Interviewer: The target is a SnoaL-like domain-containing protein from Actinomycetes.

Target sequence: MTDAVTDAPTQQTAEAEVTAVVVAMYRALGDRAAFDAHLHPEITIWESDADALLHGLTALDELRDVRRERGADGPAPTSVGPEEIRADVWGDVAVVRYLLRATFPAPTADERFRVTDVLRREQTWRIVHHHAEKLA

Starting minibinder sequence: SAYFFSPDGLNESPAQEKAVMESYRARLERLRAKAAGKGPEGSGPLTAAEEKLAARLERQLRRYDENNQ

The two are predicted to dock like this:
Amino acid sequence: MTDAVTDAPTQQTAEAEVTAVVVAMYRALGDRAAFDAHLHPEITIWESDADALLHGLTALDELRDVRRERGADGPAPTSVGPEEIRADVWGDVAVVRYLLRATFPAPTADERFRVTDVLRREQTWRIVHHHAEKLA
Amino acid sequence: SAYFFSPDGLNESPAQEKAVMESYRARLERLRAKAAGKGPEGSGPLTAAEEKLAARLERQLRRYDENNQ
Repeated sequence: MTDAVTDAPTQQTAEAEVTAVVVAMYRALGDRAAFDAHLHPEITIWESDADALLHGLTALDELRDVRRERGADGPAPTSVGPEEIRADVWGDVAVVRYLLRATFPAPTADERFRVTDVLRREQTWRIVHHHAEKLA
Repeated sequence: SAYFFSPDGLNESPAQEKAVMESYRARLERLRAKAAGKGPEGSGPLTAAEEKLAARLERQLRRYDENNQ
């Protein structure tokens, strides 16, 4: 018999929840609204191809619109997904670390990134900070 | 590359692309109405930033419309 429903998940359940957020987010690539459902409106981002800290979804969308018009310099990846996900949860805060792999049509080599995402639980778990570093 | 900065590229379906373009069309319509003195955002000439935005939206919509004829 299970105990009564609790408001706070167990450690293992919370780790699974935040891991699922990261997995679901990358599965939603191609759908800006579905991807951004996992992001906090005041998110901060250190992305591998930008020097400045980006702040907030409004600024992020403006940058995305400019990049969309400019187009890509090379082939689109065939897949993008996290590997070796490690989650730690402390109450309503989580840190998720993973390797992100992007695969491409031959002869373009895979891209790999070290990623740290910080999440906060309000109604749902959302990413409040994203830091990605491209591996050589 | 920056996958948070370019989330549209990998698996964007035609429906999702259409949704982005409908958003662009609505924004352009609001800017044009403002420039013509008919918009809820007031009347008057567009700012320099608004002119650049309008031009970008027009280019993107023209490209999309030509490809989806």

Designer: Every structure and binding effect we discuss is predicted by computation rather than measured.

Interviewer: The first step is E12Q. The binder's loop residue Glu12 touches target Gly30 and forms a salt bridge with Arg68. What happens?

Designer: The mutation is predicted to weaken binding, and the variant cannot be placed reliably on the target. Glutamine has a similar size but no charge, so the salt bridge probably matters. The starting design remains the parent.

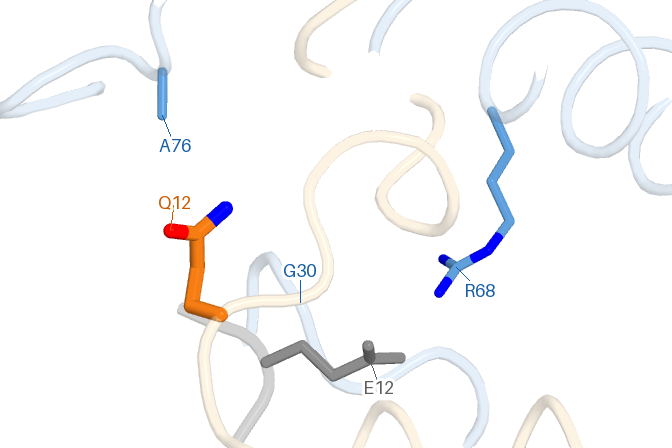
E12Q is shown with the old side chain in gray, the new one in orange, and target Gly30, Arg68 and Ala76 in blue. Only one of the repeated predictions is pictured each time, with dashes for its possible hydrogen bonds; the text follows the consensus of the predictions, so the two can differ.

Interviewer: What about Y3F, F4Y and E12D? Besides Glu12, this changes Tyr3, which touches target Pro77, Val80, Ala102 and Phe113 and hydrogen-bonds to Glu111, and Phe4, which sits among target Met25, Tyr26, Phe35, Leu39, Ile45 and His130.

Designer: Predicted affinity is lower, with no dependable structure. Losing a hydrogen bond, burying a hydroxyl or shortening the acid could each contribute.

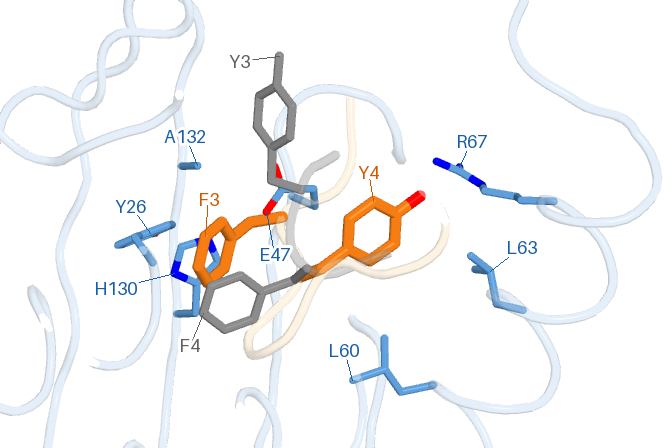
F4Y and Y3F are overlaid on the parent's pose near target Tyr26, Glu47 and His130.

Interviewer: Next come F5Y, V20W and Q60E. Loop residue Phe5 meets a target patch including Ile45, Leu54, Leu60 and Leu63. Val20, in the binder's first helix, touches target Arg68, and Gln60, in its second, touches target Glu69.

Designer: The set is computed to be unfavorable, and its contacts are uncertain. A hydroxyl may suit those leucines poorly, or tryptophan may crowd Arg68, but neither is isolated.

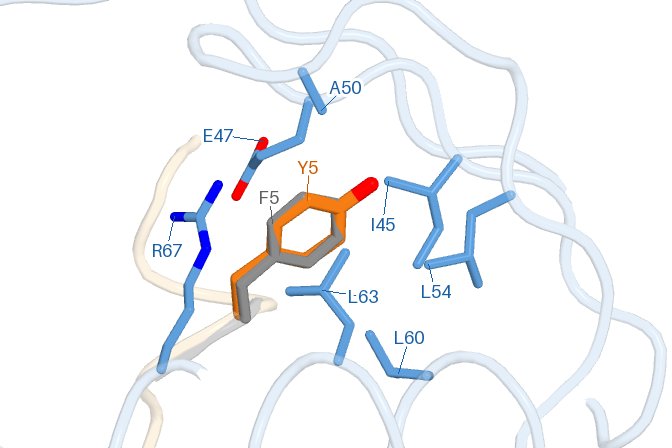
F5Y appears among target Ile45, Leu54, Leu60 and Leu63.

Interviewer: And A2P, Y24H and Q60N? Loop residue Ala2 touches target Glu47 and makes a backbone hydrogen bond to Asp49. Tyr24, in the first helix, hydrogen-bonds to target Asp65 and lies against Arg68.

Designer: Together they are predicted to impair binding, leaving the placement unclear. Proline cannot donate a backbone hydrogen bond and histidine has less reach than tyrosine, so either might be involved.

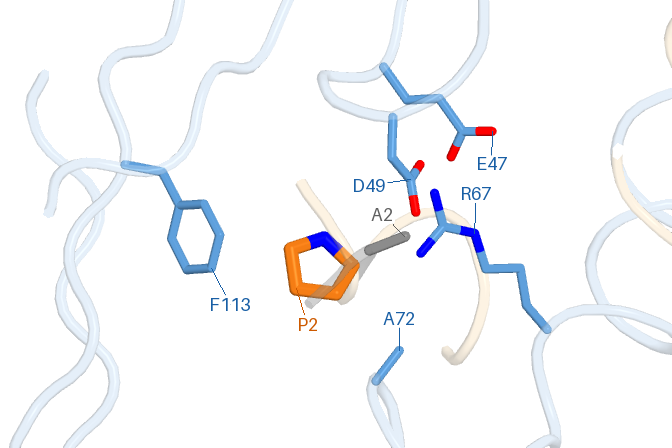
A2P is shown beside target Glu47 and Asp49.

Interviewer: How do P7F, E12A and Q16Y fare? Loop residue Pro7 touches target Phe35 and Arg64 and hydrogen-bonds with Gly30, backbone to backbone. Gln16, in the first helix, hydrogen-bonds to target Asp31.

Designer: They are predicted to diminish binding, and no trustworthy arrangement emerges. The loop may miss proline's rigidity, though the charge at position 12 disappears too.

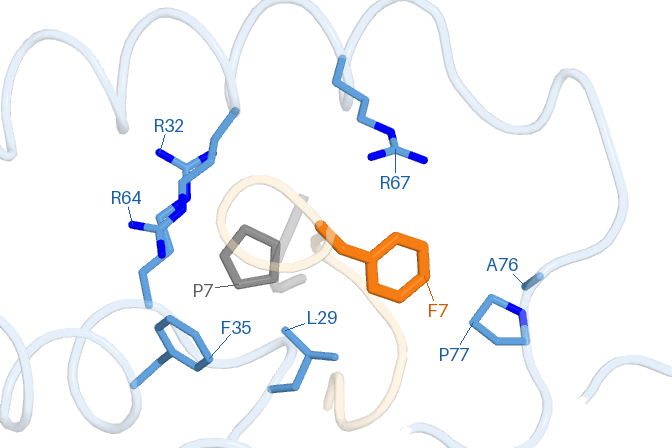
P7F appears with target Leu29, Phe35 and Arg64.

Interviewer: What of F4H, E12M and E17K? Phe4 fills the target's hydrophobic pocket, while Glu17 in the first helix, like Glu12, pairs with target Arg68.

Designer: Predicted affinity is lower, without a reliable view of the contacts. Removing both acids and adding a lysine plausibly makes this region less welcoming to Arg68. The histidine's own effect cannot be separated.

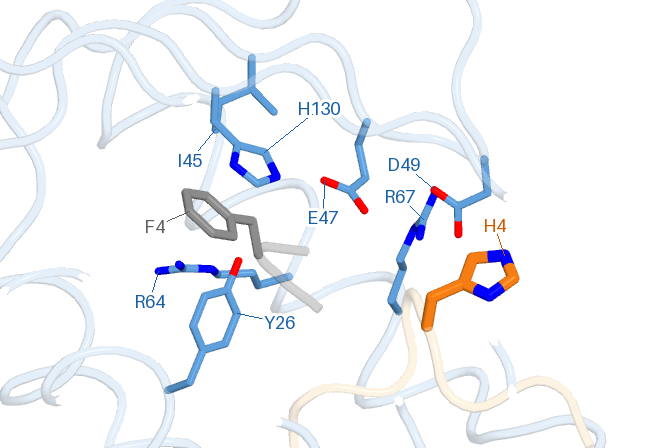
F4H is overlaid on the parent's pose near target Tyr26, Ile45 and His130.

Interviewer: Then A2N, Y3V and Q60Y, whose original residues touch target Glu47, the Val80 and Phe113 patch, and Glu69, respectively?

Designer: That combination is computed to be unfavorable. Its geometry is unresolved, but valine would cover less of the patch than tyrosine and has no hydroxyl for Glu111, which may be part of the cost.

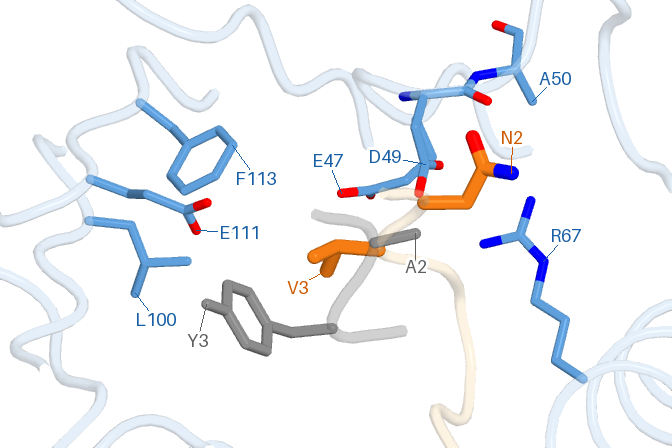
Y3V and A2N are overlaid on the parent's pose with target Asp49, Glu111 and Phe113.

Interviewer: What does Q16Y do alone, replacing the glutamine that hydrogen-bonds to target Asp31?

Designer: It is predicted to weaken binding, and the binder's position becomes uncertain. A bulky ring probably fits this polar spot less well than a flexible amide, and may also have hurt in the earlier combination.

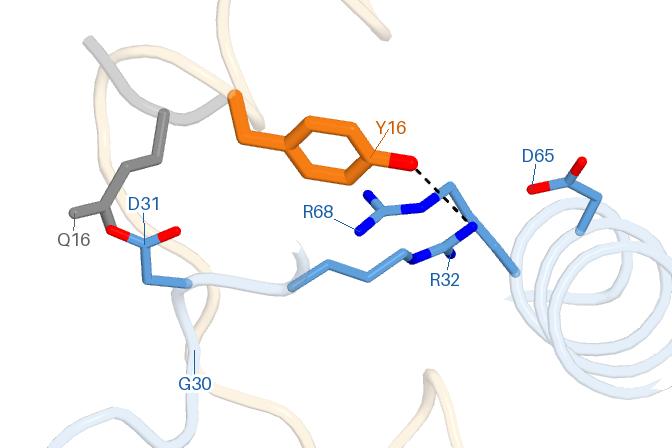
Q16Y is shown near target Gly30, Asp31 and Arg32.

Interviewer: Next are P7E, R56H and R59Y. Pro7 rests against target Phe35 and Arg64, and both arginines, in the binder's second helix, form salt bridges with target Glu69.

Designer: This step is predicted to impair binding, with no clear bound structure. A looser loop and lost charge pairing with Glu69 are both plausible causes.

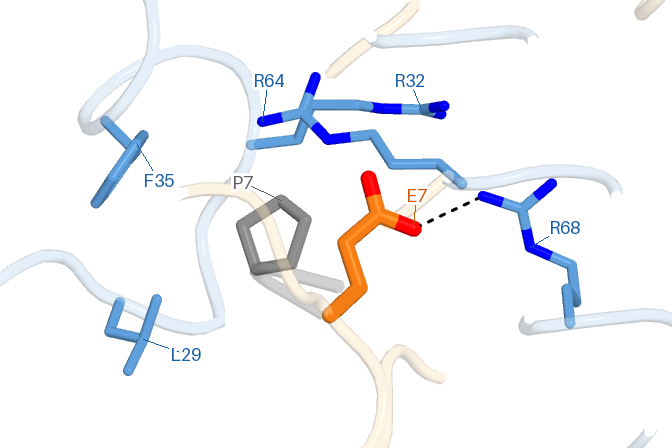
P7E appears with target Arg32, Phe35 and Arg64.

Interviewer: What about F4H, L10F and L53A? Phe4 occupies the pocket, loop residue Leu10 touches target Leu29 and Pro77 through Val80, and Leu53, in the second helix, has no lasting target contact.

Designer: Predicted affinity is much higher, and this becomes the parent. His4 lies outside the pocket, hydrogen-bonding to target Asp49 and Arg67, while binder Phe5 picks up the pocket's Met25 and Leu39. Phe10 touches target Leu29, Pro77, Ser79 and Val80, and its backbone bonds to that of Gly30. Binder Tyr3 gains a backbone hydrogen bond to target Glu111, and Ala53 makes no steady contact.

The loop seems to rearrange so that histidine finds polar partners while its neighbor fills the pocket. No single mutation can take the credit, and F4H also appears in an earlier unfavorable set.

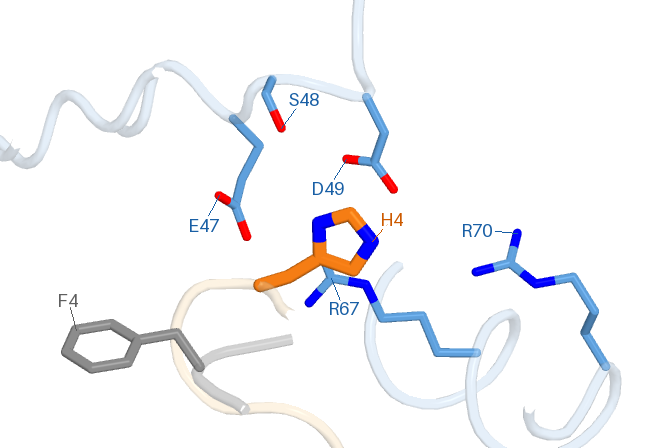
F4H is shown near target Asp49 and Arg67, with the old binder overlaid on the new pose.

Interviewer: On that parent, what does F10Q do? The ring lies against target Leu29, Pro77 and Val80.

Designer: It is predicted to diminish binding sharply. Gln10 touches target Ala72 and Ala76 instead, and binder Asp8 stops nestling against target Arg68. The patch that holds leucine or phenylalanine apparently needs a hydrophobic partner.

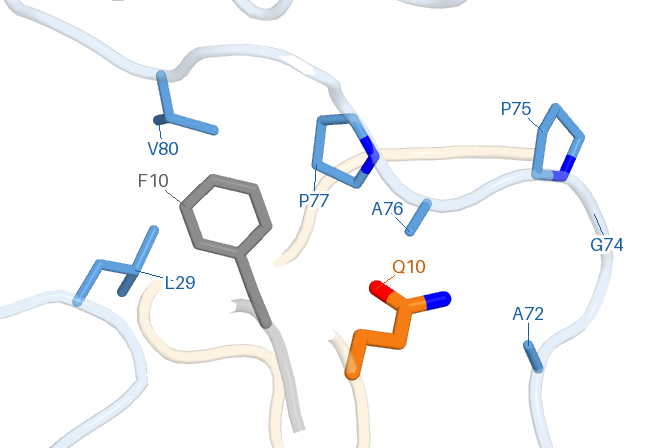
F10Q appears with target Leu29, Ala72, Ala76 and Pro77.

Interviewer: And Y3R, Q16N and Y24N? Tyr3 now touches target Val80, Leu100, Ala102 and Phe113, Gln16 meets target Asp31, and Tyr24 lies along target Asp65 and Arg68.

Designer: The step is computed to be unfavorable. Arg3 forms a salt bridge with target Glu111 but approaches the positive Lys134. Asn16 bonds to the backbone of target Gly30 and Arg32, while Asn24 hardly reaches Asp65. The new polar contacts probably fail to repay the lost aromatic packing.

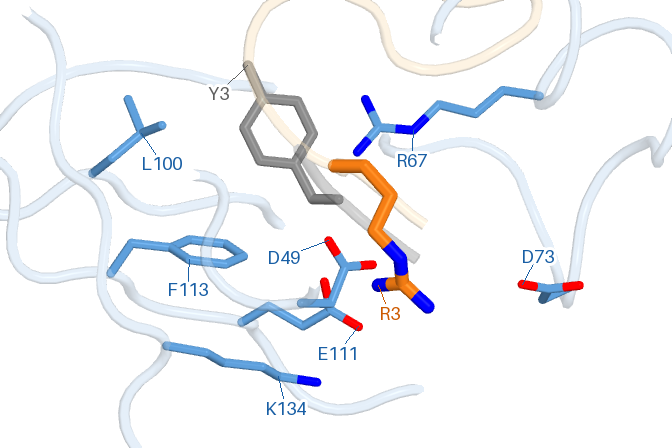
Y3R is shown with target Glu111, Phe113 and Lys134.

Interviewer: How about F10D, Q16I and Q60R, at positions touching target Leu29, Asp31 and Glu69, respectively?

Designer: Predicted affinity is far lower, and the complex is poorly defined. A charge on the hydrophobic patch is a likely cause, given F10Q, although the other mutations may contribute.

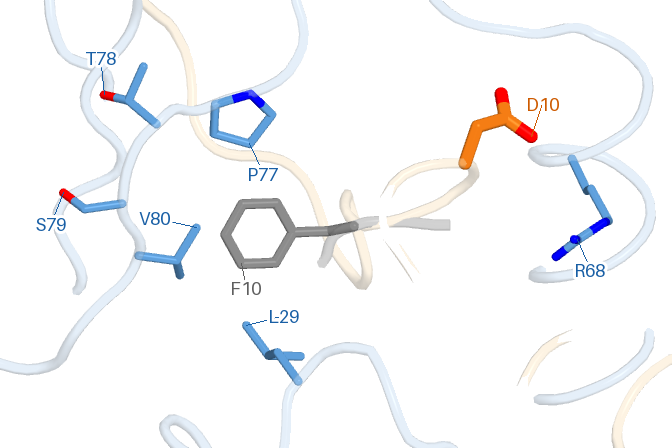
F10D is overlaid on the parent's pose near target Leu29, Pro77 and Val80.

Interviewer: Next are Y3W, H4F and R63W. Tyr3 covers the target's Phe113 patch, His4 bonds to target Asp49 and Arg67, and Arg63, in the second helix, has no stable target contact.

Designer: They are predicted to weaken binding. Trp3 reaches target Pro77 and Phe104 and hydrogen-bonds to Glu111, Phe4 returns to target Met25, Phe35 and His130, and Trp63 finds no lasting partner. Phe4 may compete with binder Phe5 while giving up histidine's hydrogen bonds, but that mutation is not isolated.

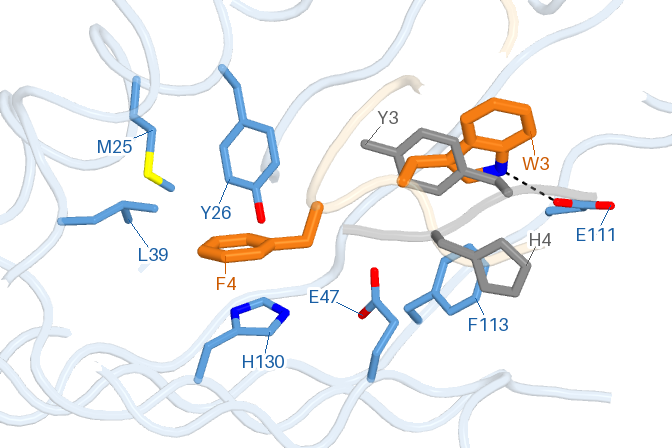
Y3W and H4F appear near target Met25, Phe113 and His130, with the old binder overlaid on the new pose.

Interviewer: What does Q60L do, where the glutamine touches target Glu69?

Designer: It is predicted to strengthen binding and is carried into the new parent. Leu60 lies against target Asp65, Arg68 and Glu69. Binder Tyr24 gains a hydrogen bond to Arg68, and binder Arg63 gains one to that residue's backbone. Leucine probably suits the carbon portions of these charged side chains. Glutamate, asparagine, tyrosine and arginine appear here only alongside other mutations, so their individual effects are unknown.

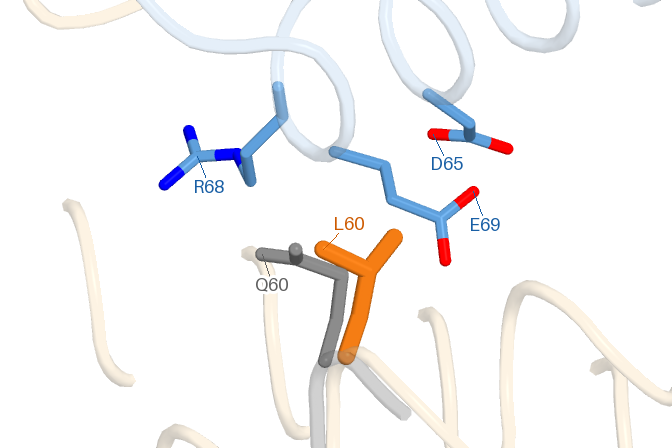
Q60L is shown beside target Asp65, Arg68 and Glu69.

Interviewer: And R63V, replacing the arginine that bonds to the backbone of target Arg68?

Designer: Predicted affinity is essentially unchanged, so the parent keeps Arg63. Val63 has no persistent contact. Elsewhere, binder Ser1 gains a backbone hydrogen bond to target Glu111, and binder Tyr3 loses touch with target Val80 and Leu100. The arginine's bond seems to add little, unless these shifts offset its loss.

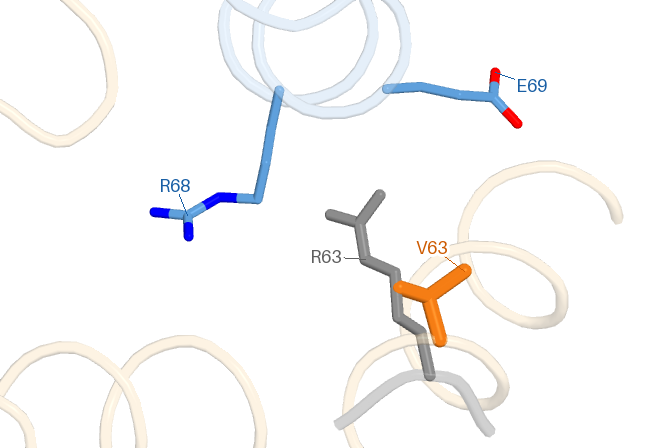
R63V appears with target Arg68 and Glu69.

Interviewer: What about R56K? Arg56 touches target Asp65 and Val66 and forms a salt bridge with Glu69.

Designer: The mutation is predicted to impair binding. Lys56 keeps only the Asp65 contact. Charge alone seems insufficient here, and arginine's longer reach and broad tip probably matter.

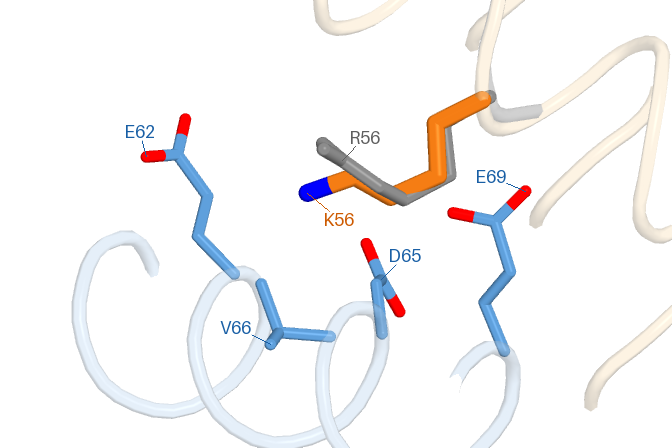
R56K is shown near target Asp65, Val66 and Glu69.

Interviewer: Which design is best overall?

Designer: The one carrying F4H, L10F, L53A and Q60L. Its predicted affinity is much higher than the start's, and its interface is modelled with confidence.

Final sequence: SAYHFSPDGFNESPAQEKAVMESYRARLERLRAKAAGKGPEGSGPLTAAEEKAAARLERLLRRYDENNQ

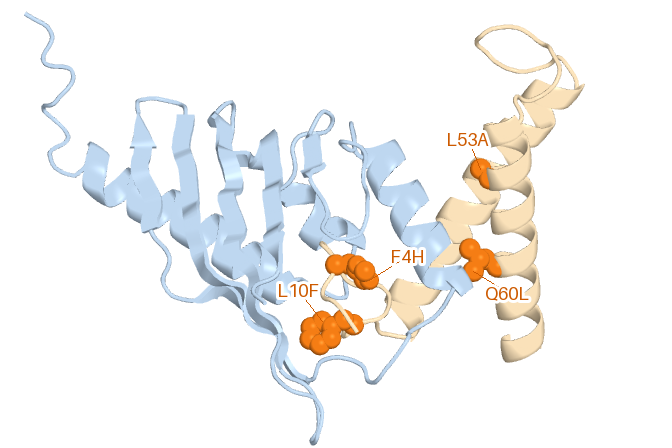
The whole final complex shows the target in pale blue, the binder in pale orange and the mutated side chains as orange spheres.

Interviewer: So what does this target want from a binder?

Designer: The predictions favor a loop that delivers aromatic rings to hydrophobic sites. Binder Tyr3 covers target Val80, Leu100 and Phe113, and binder Phe5 fills the pocket around target Met25, Phe35 and Leu39. Binder Phe10, the best supported by a single mutation, covers target Leu29, Pro77 and Val80. In that arrangement, the polar His4 pairs with target Asp49 and Arg67.

Along the target's charged helix, they favor an acid at binder position 12 for Arg68, arginine at 56 for Glu69, and tyrosine at 24 and leucine at 60 against Asp65 and Arg68. Position 63 tolerates valine. They argue against polar or charged residues at 10, a neutral amide at 12, tyrosine in place of glutamine at 16, and lysine at 56.